# Nanobody edits against a Kutzneria antibiotic biosynthesis monooxygenase

The target was the antibiotic biosynthesis monooxygenase of Kutzneria sp. CA-103260.

Target sequence: MSNGAVIIISVTTTLADRSDRDRLAELLTASRVETLKEPGVVEYKITADFRDPRVLHSLEIYRDEAGLRAHAEAPHLRAVLAATSTMDIKMDATAWTGDTEPFDLSSFLV

Starting nanobody, numbered sequentially: DVQLQESGGGLVQAGGSLRLSCAASGSSEFIYVSGWWRQAPGKEREFVARIEDDDDTLLADSVKGRFTISIDSAENTLALQMNRLKPEDTAVYYCFALFYGRYWGQGTQVTVSS

Co-folded model of the target and the binder:
């Protein structure tokens, strides 16, 4: 496998209602402070869905598989998972790997 | 990847006991939060119990005093001891584990006859 590939994860998370969505969003926002300190994390964005008040979207980028595993085992993530363990949560995630070389967008701009 | 395998379901008379087990495999050696949900016919699934590490437990009010949740960290197995079973405990019982995302077993049927 290529050692240079980042892991990109897009997650759509649906909760039972807006109250549960807002509580998870609060917990994840607080946890994000620690997540961004992880050396294996490139990006960790959480947004509320504009139209569906039950839904959150996340974009996560890890330097490699080791970075993703370190995040999956992190105490701050574990605390969020425990605090929401009684919520009915549905997650739909898609993951890609990507080359770390920048794509030059200049040919698409004037 | 976490894979969960449930066992111990079956048919039991009201007032009886069952012990459910859930074994985890794959990349699951760091399961920190795990537990049980259930779904009765025609009902939405409901929370039963969870355990964090090996000693911080939470049980649904409907099962407190009758069910006990525990984990054998040496064997990495989750157990649900169900005592004084009632017909309303009849459901498919699903184990779950939290490790980044949520992982579910296939479910095991528990049937409590009156």
């Amino acid at each position: 496998m290529s050692n240079g590939a980042v892991i990109i994860i897009s997650v759509t998370t649906t909760l039972a209602d807006r109250s549960d969505r807002d509580r998870l969003a609060e917990l994840l926002t607080a946890s994000r402070v620690e997540t961004l300190k992880e050396p294996g994390v490139v990006e960790y964005k959480i947004t509320a869905d504009f139209r569906d008040p039950r839904v959150l979207h996340s974009l996560e980028i890890y330097r490699d598989e080791a970075g993703l595993r370190a995040h999956a085992e992190a105490p701050h993530l574990r605390a969020v998972l425990a605090a929401t363990s009684t919520m009915d949560i549905k997650m739909d995630a898609t993951a890609w790997t990507g080359d770390t070389e920048p794509f030059d967008l200049s040919s698409f701009l004037v | 990847d976490v894979q969960l395998q449930e066992s111990g379901g079956g048919l039991v008379q009201a007032g009886g006991s069952l012990r459910l087990s859930c074994a985890a495999s794959g990349s699951s050696e760091f399961i920190y939060v795990s537990g049980w949900w259930r779904q009765a016919p025609g009902k939405e699934r409901e929370f039963v119990a969870r355990i964090e590490d090996d000693d911080d437990t939470l049980l649904a009010d409907s099962v407190k005093g009758r069910f006990t949740i525990s984990i054998d960290s040496a064997e990495n197995t989750l157990a649900l001891q169900m005592n004084r079973l009632k017909p309303e405990d009849t459901a498919v019982y699903y184990c779950f584990a939290l490790f980044y995302g949520r992982y579910w077993g296939q479910g095991t049927q528990v049937t409590v006859s009156s």

All structures and binding outcomes here were computed, not measured.

## 1. F99A

In the starting design, CDR3 residue F99 packed against target A72. The predicted effect of F99A was positive, and this mutant became the parent. A99 made no steady contact, but the pose shifted: binder Y100 gained a hydrogen bond to target E73 and F96 reached target S85, while the salt bridge from binder D53 to target R78 was lost. Removing the ring may have let CDR3 settle differently.

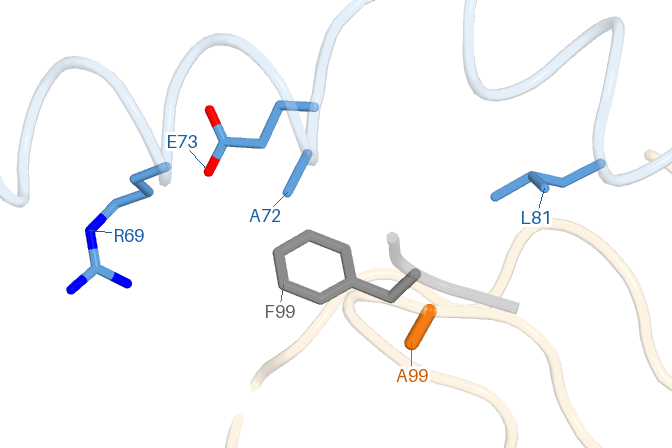
F99A near target R69, A72, E73 and L81, with the old side chain gray, the new one orange and the target blue. The close-ups each come from a single predicted structure, whose polar contacts are dashed; the discussion ignores those that don't recur across predictions.

## 2. F30G and E52N

F30 in CDR1 grazed target R78, and E52 in CDR2 grazed target A82. With F30G and E52N, the modelled interaction got weaker, so the parent was kept. The G30 backbone hydrogen-bonded to R78, and N52 had no steady contact. Glycine may have loosened CDR1, though neither edit was isolated.

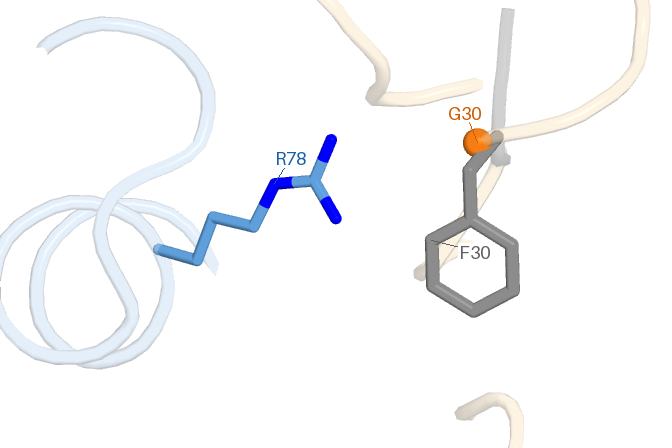
F30G beside target R78.

## 3. Y32E and L98I

This mutant changed Y32 in CDR1, which lay against target R78, and L98 in CDR3, which lay against target L81. Predicted affinity was far lower, with no reliable pose. Glutamate could in principle pair with arginine, but the ring's broad surface or leucine's shape may have mattered more.

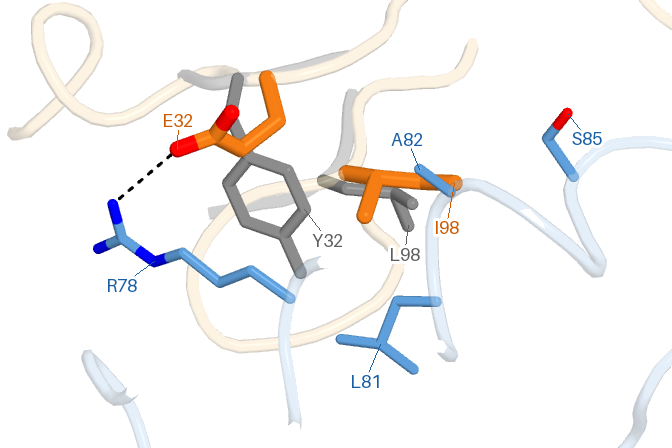
L98I and Y32E near target R78, L81, A82 and S85.

## 4. V33K and R102Q

CDR1 residue V33 rested on target A82, while CDR3 residue R102 brushed target L81, T84 and I89. Together, V33K and R102Q were expected to hurt badly. No dependable complex emerged. A long, charged lysine plausibly suited the small nonpolar A82 poorly, but glutamine could also have contributed.

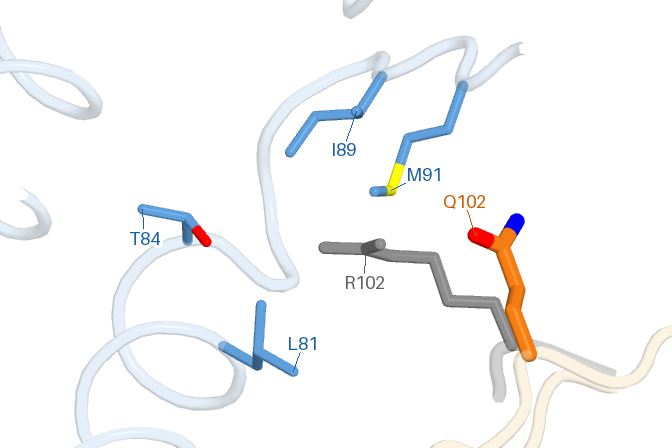
R102Q, laid onto the parent's pose, near target L81, T84, I89 and M91.

## 5. Y32N and R102L

Y32N replaced the ring on target R78, and R102L replaced the arginine skirting target L81, T84 and I89. The predicted effect was strongly negative, and the pose became uncertain. Asparagine probably could not cover R78 as tyrosine had, although the edits' effects could not be separated.

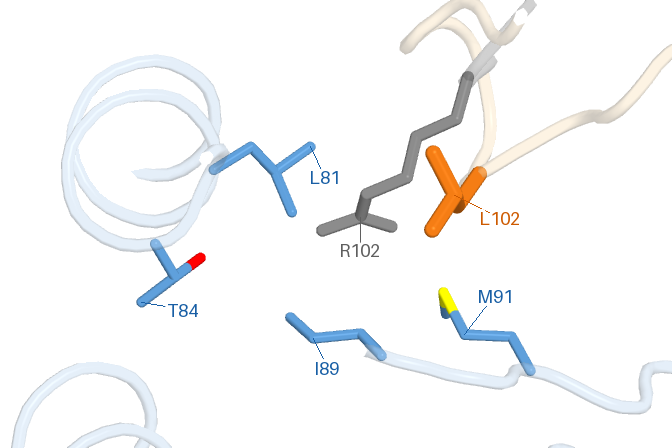
R102L near target L81, T84, I89 and M91.

## 6. L58I and R102L

Here R102L was paired with an edit to CDR2 residue L58, which only just reached target T86. The modelled interaction got much weaker, with no credible placement of the binder. Since L58I was a conservative change at a marginal contact, R102L seemed the likelier cause.

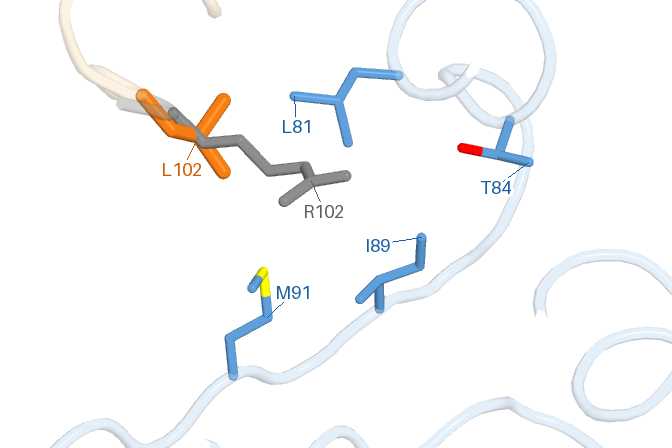
R102L, laid onto the parent's pose, near target L81, T84, I89 and M91.

## 7. R102I

R102I alone replaced the arginine's light contacts with target L81, T84 and I89. Predicted affinity was much lower, and no trustworthy pose remained. This parent evidently did not tolerate isoleucine there by itself, which such faint contacts did not explain.

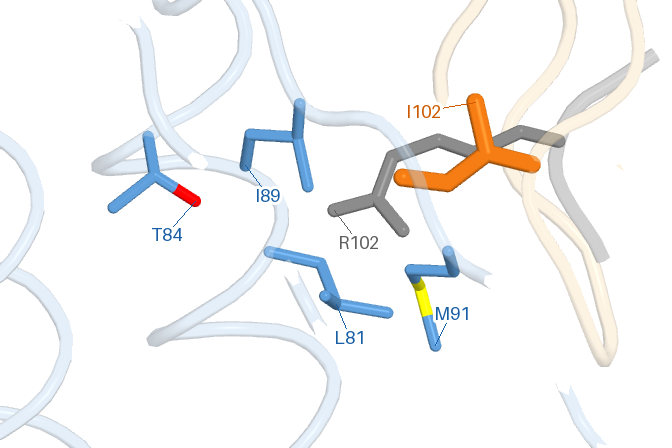
R102I near target L81, T84, I89 and M91.

## 8. Y32D and R102L

Y32D put a short acid where tyrosine had met target R78, and R102L again replaced the arginine near target I89. The pair was expected to hurt severely. The complex could not be modelled with confidence, so a charge complementary to R78 apparently did not offset the losses.

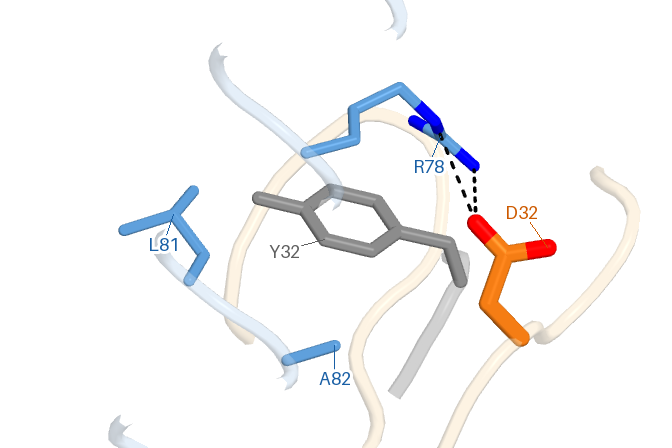
Y32D near target R78, L81 and A82.

## 9. Y32N and V33N

Both edits fell in CDR1, where Y32 and V33 leaned on target R78 and A82, respectively. The predicted effect was sharply negative, leaving no reliable pose. Small polar amides probably removed much of the nonpolar surface facing this helix.

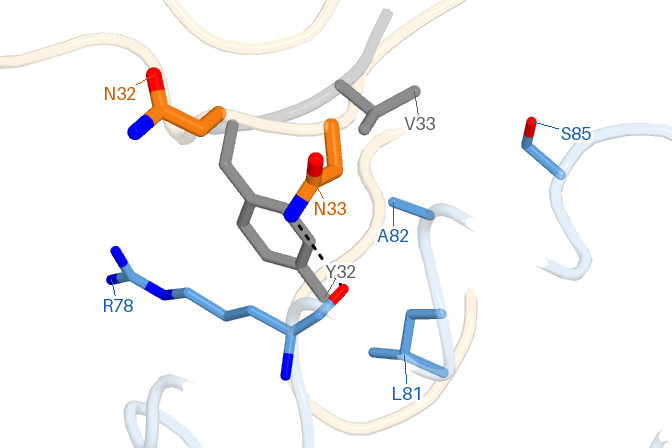
V33N and Y32N near target R78, L81, A82 and S85.

## 10. R50F and R102A

CDR2 residue R50 lightly touched target A82 and S85, as R102 did target L81, T84 and I89. With R50F and R102A, predicted affinity was essentially unchanged, and the parent stayed. The binder took a different pose, with F50 against target R78, A79 and A82 and the A102 backbone hydrogen-bonded to target E34. The new contacts seemingly balanced those given up.

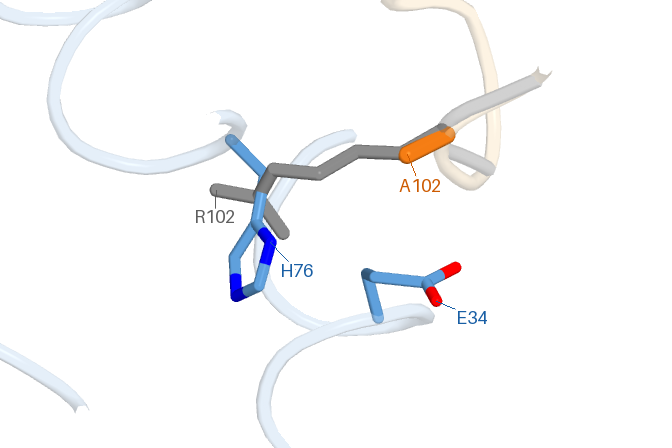
R102A near target E34 and H76, with the parent laid onto the new pose.

## 11. F30M and Y100L

F30 grazed target R78, while CDR3 residue Y100 hydrogen-bonded to target R69 and E73 and packed on A72 and E73. The predicted effect of F30M with Y100L was neutral, and neither was kept. M30 still grazed R78, and L100 retained the packing without the hydrogen bonds, suggesting that those bonds added little in this pose.

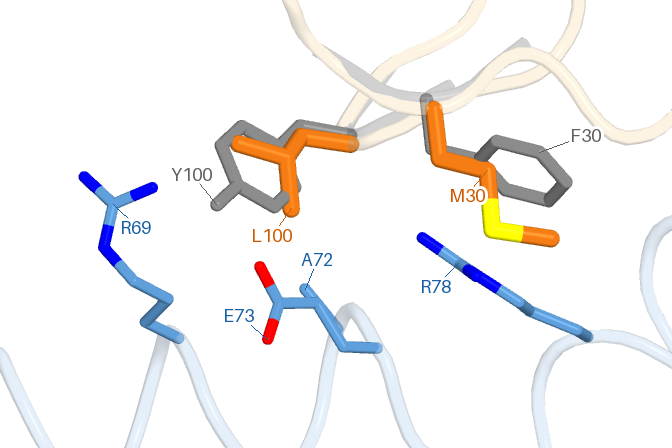
Y100L and F30M near target R69, A72, E73 and R78.

## 12. E29P

E29 in CDR1 had no steady contact with the target. On changing it to proline, the modelled interaction got far weaker. P29 made no lasting contact either, but the pose shifted: binder F30 met target R69 and E73, while binder Y100 lost its hold on E73. Proline restricts the backbone, so it probably acted through loop shape.

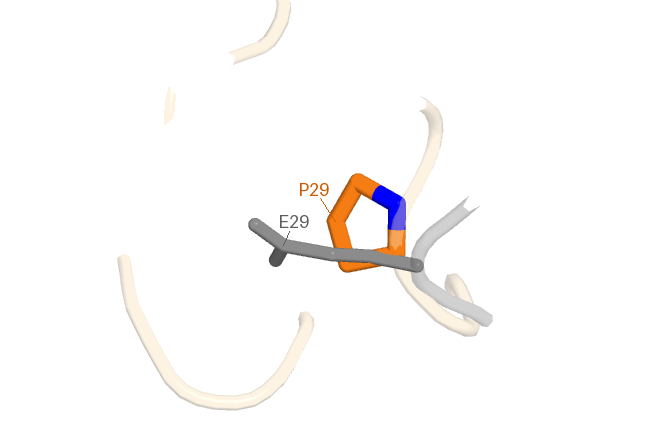
E29P, with the parent laid onto the new pose and no target residue close enough to draw.

## 13. F30G and Y32N

These edits removed the CDR1 rings of F30, which brushed target R78, and Y32, which packed against it. Predicted affinity was far lower, without a dependable pose. The result was worse than for F30G with E52N, again hinting that Y32 mattered.

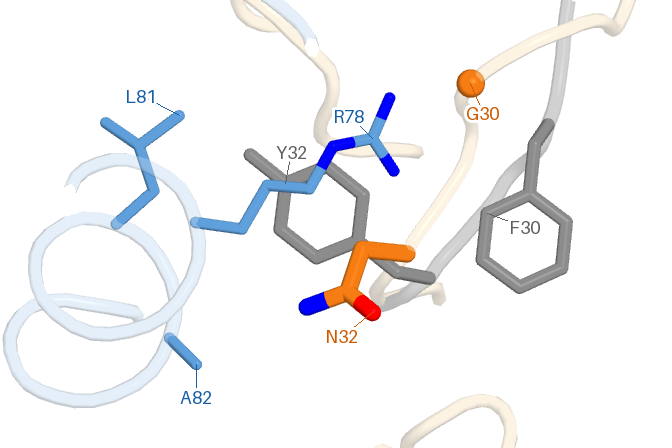
Y32N and F30G near target R78, L81 and A82.

## 14. G101L and R102I

In CDR3, G101 had no steady contact, and R102 skimmed target L81, T84 and I89. G101L with R102I was expected to help, and this mutant became the parent. In a shifted pose, L101 packed on target V11, M91 and A93, and I102 on target I89, K90 and M91. Binder Y32 gained a hydrogen bond to the target A72 backbone, and binder V33 moved from target A82 to S85.

Because R102I alone had been strongly unfavorable, G101L made the difference, though it was not tested alone. The adjacent aliphatic side chains probably worked together to cover a largely hydrophobic patch on the target's strands.

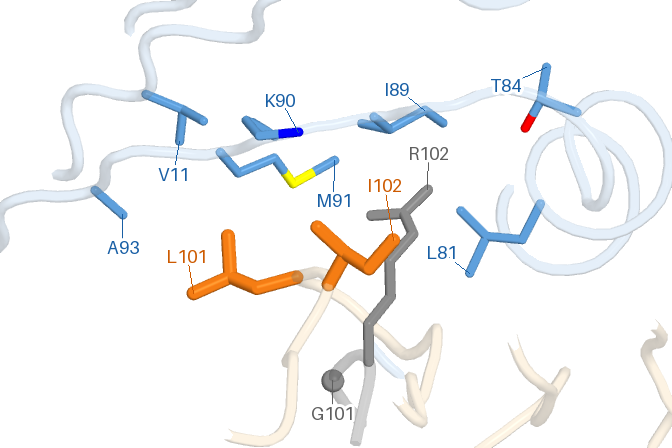
R102I and G101L near target V11, L81, T84, I89, K90, M91 and A93.

## 15. E29P and E52N

In the parent, E29 had no steady contact, and E52 brushed target R78, A82 and S85. With E29P and E52N, the modelled interaction got stronger, and both edits were carried forward. P29 stayed clear of the target, and N52 only grazed A82 and S85, so contacts did not explain the gain. Each edit had appeared in an unfavorable mutant earlier, suggesting that their effects depended on the surrounding sequence and pose.

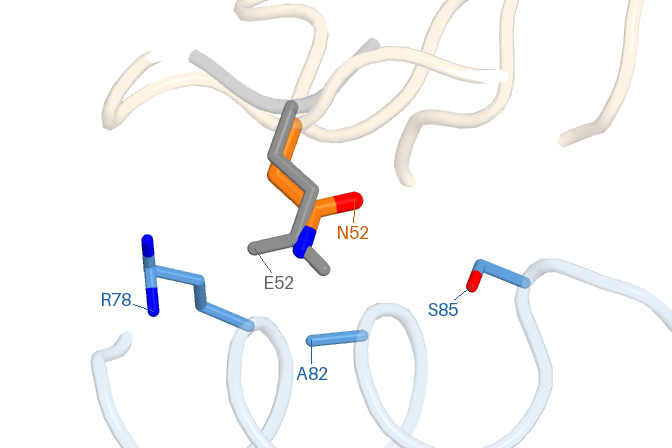
E52N near target R78, A82 and S85.

## 16. Y32F and D53Y

Y32 hydrogen-bonded to the target A72 backbone and packed on R78 and L81, while D53 in CDR2 had regained its salt bridge with target R78. The predicted effect of Y32F with D53Y was strongly negative, so the parent was retained. F32 packed on R78, L81 and A82 but lacked the hydroxyl for the hydrogen bond, and Y53 hardly reached R78. Losing either polar interaction, or both, could have been responsible.

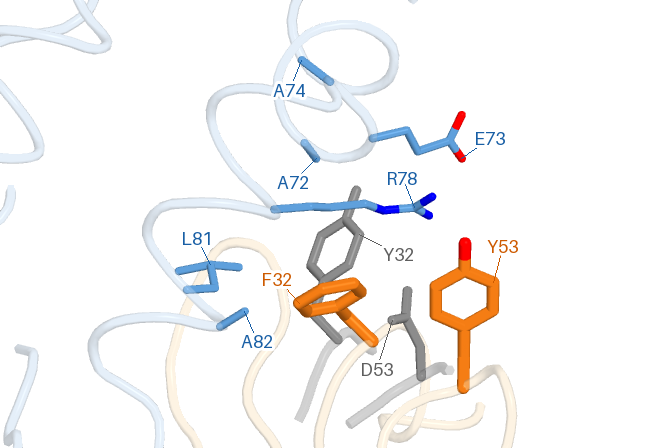
Y32F and D53Y near target A72, E73, A74, R78, L81 and A82.

## 17. F30L and S34R

In CDR1, F30 now rested on target E73, and S34 made no steady contact. Predicted affinity was higher with F30L and S34R, and both were kept. L30 still lay against E73 and R34 made no lasting contact, leaving the gain unexplained by the contacts.

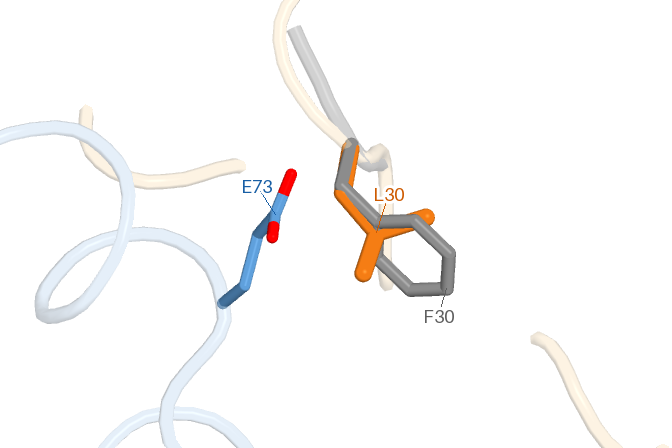
F30L beside target E73.

## The final design and what the target favors

Mutant 17 was the best overall, with a confidently modelled interface and much higher predicted affinity than the start. It carried E29P, F30L, S34R, E52N, F99A, G101L and R102I.

Final sequence: DVQLQESGGGLVQAGGSLRLSCAASGSSPLIYVRGWWRQAPGKEREFVARINDDDDTLLADSVKGRFTISIDSAENTLALQMNRLKPEDTAVYYCFALAYLIYWGQGTQVTVSS

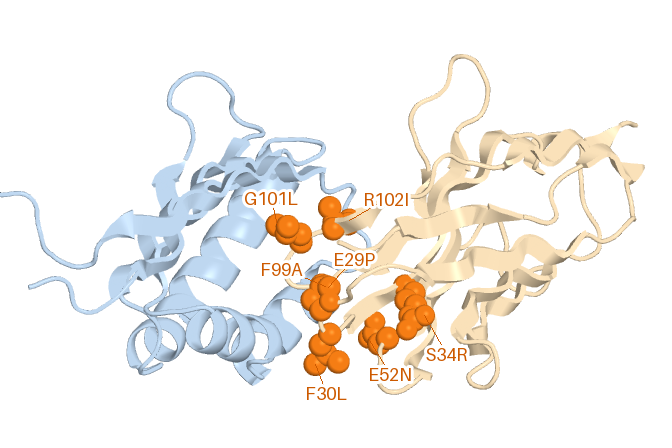
The final complex, with the target pale blue, the binder pale orange and side chains that differ from the start as orange spheres.

The predictions favored paired aliphatic side chains at binder positions 101 and 102, covering target I89, M91 and A93, and a small residue at 99. Along the target's helical surface, they favored tyrosine at 32, lying on R78 and L81 and hydrogen-bonding to the A72 backbone. Binder L98 also met target L81, and the acidic D53 and D54 paired with target R78.

Binder Y100 sat among target I9, L68, H71, A72 and L77 and hydrogen-bonded to E60, although leucine was tolerated there in an earlier pose. The framework held the target's loop, with F47 on T86, W37 on M87 and D88, R45 salt-bridged to D88 and W104 hydrogen-bonded to the I89 backbone.

The predictions disfavored every mutant that replaced Y32, put a polar residue at 33, or removed the acid at 53, though each carried another edit. They also disfavored leucine or isoleucine at 102 while 101 remained glycine. Proline at 29 was favored only in the later parent, alongside N52.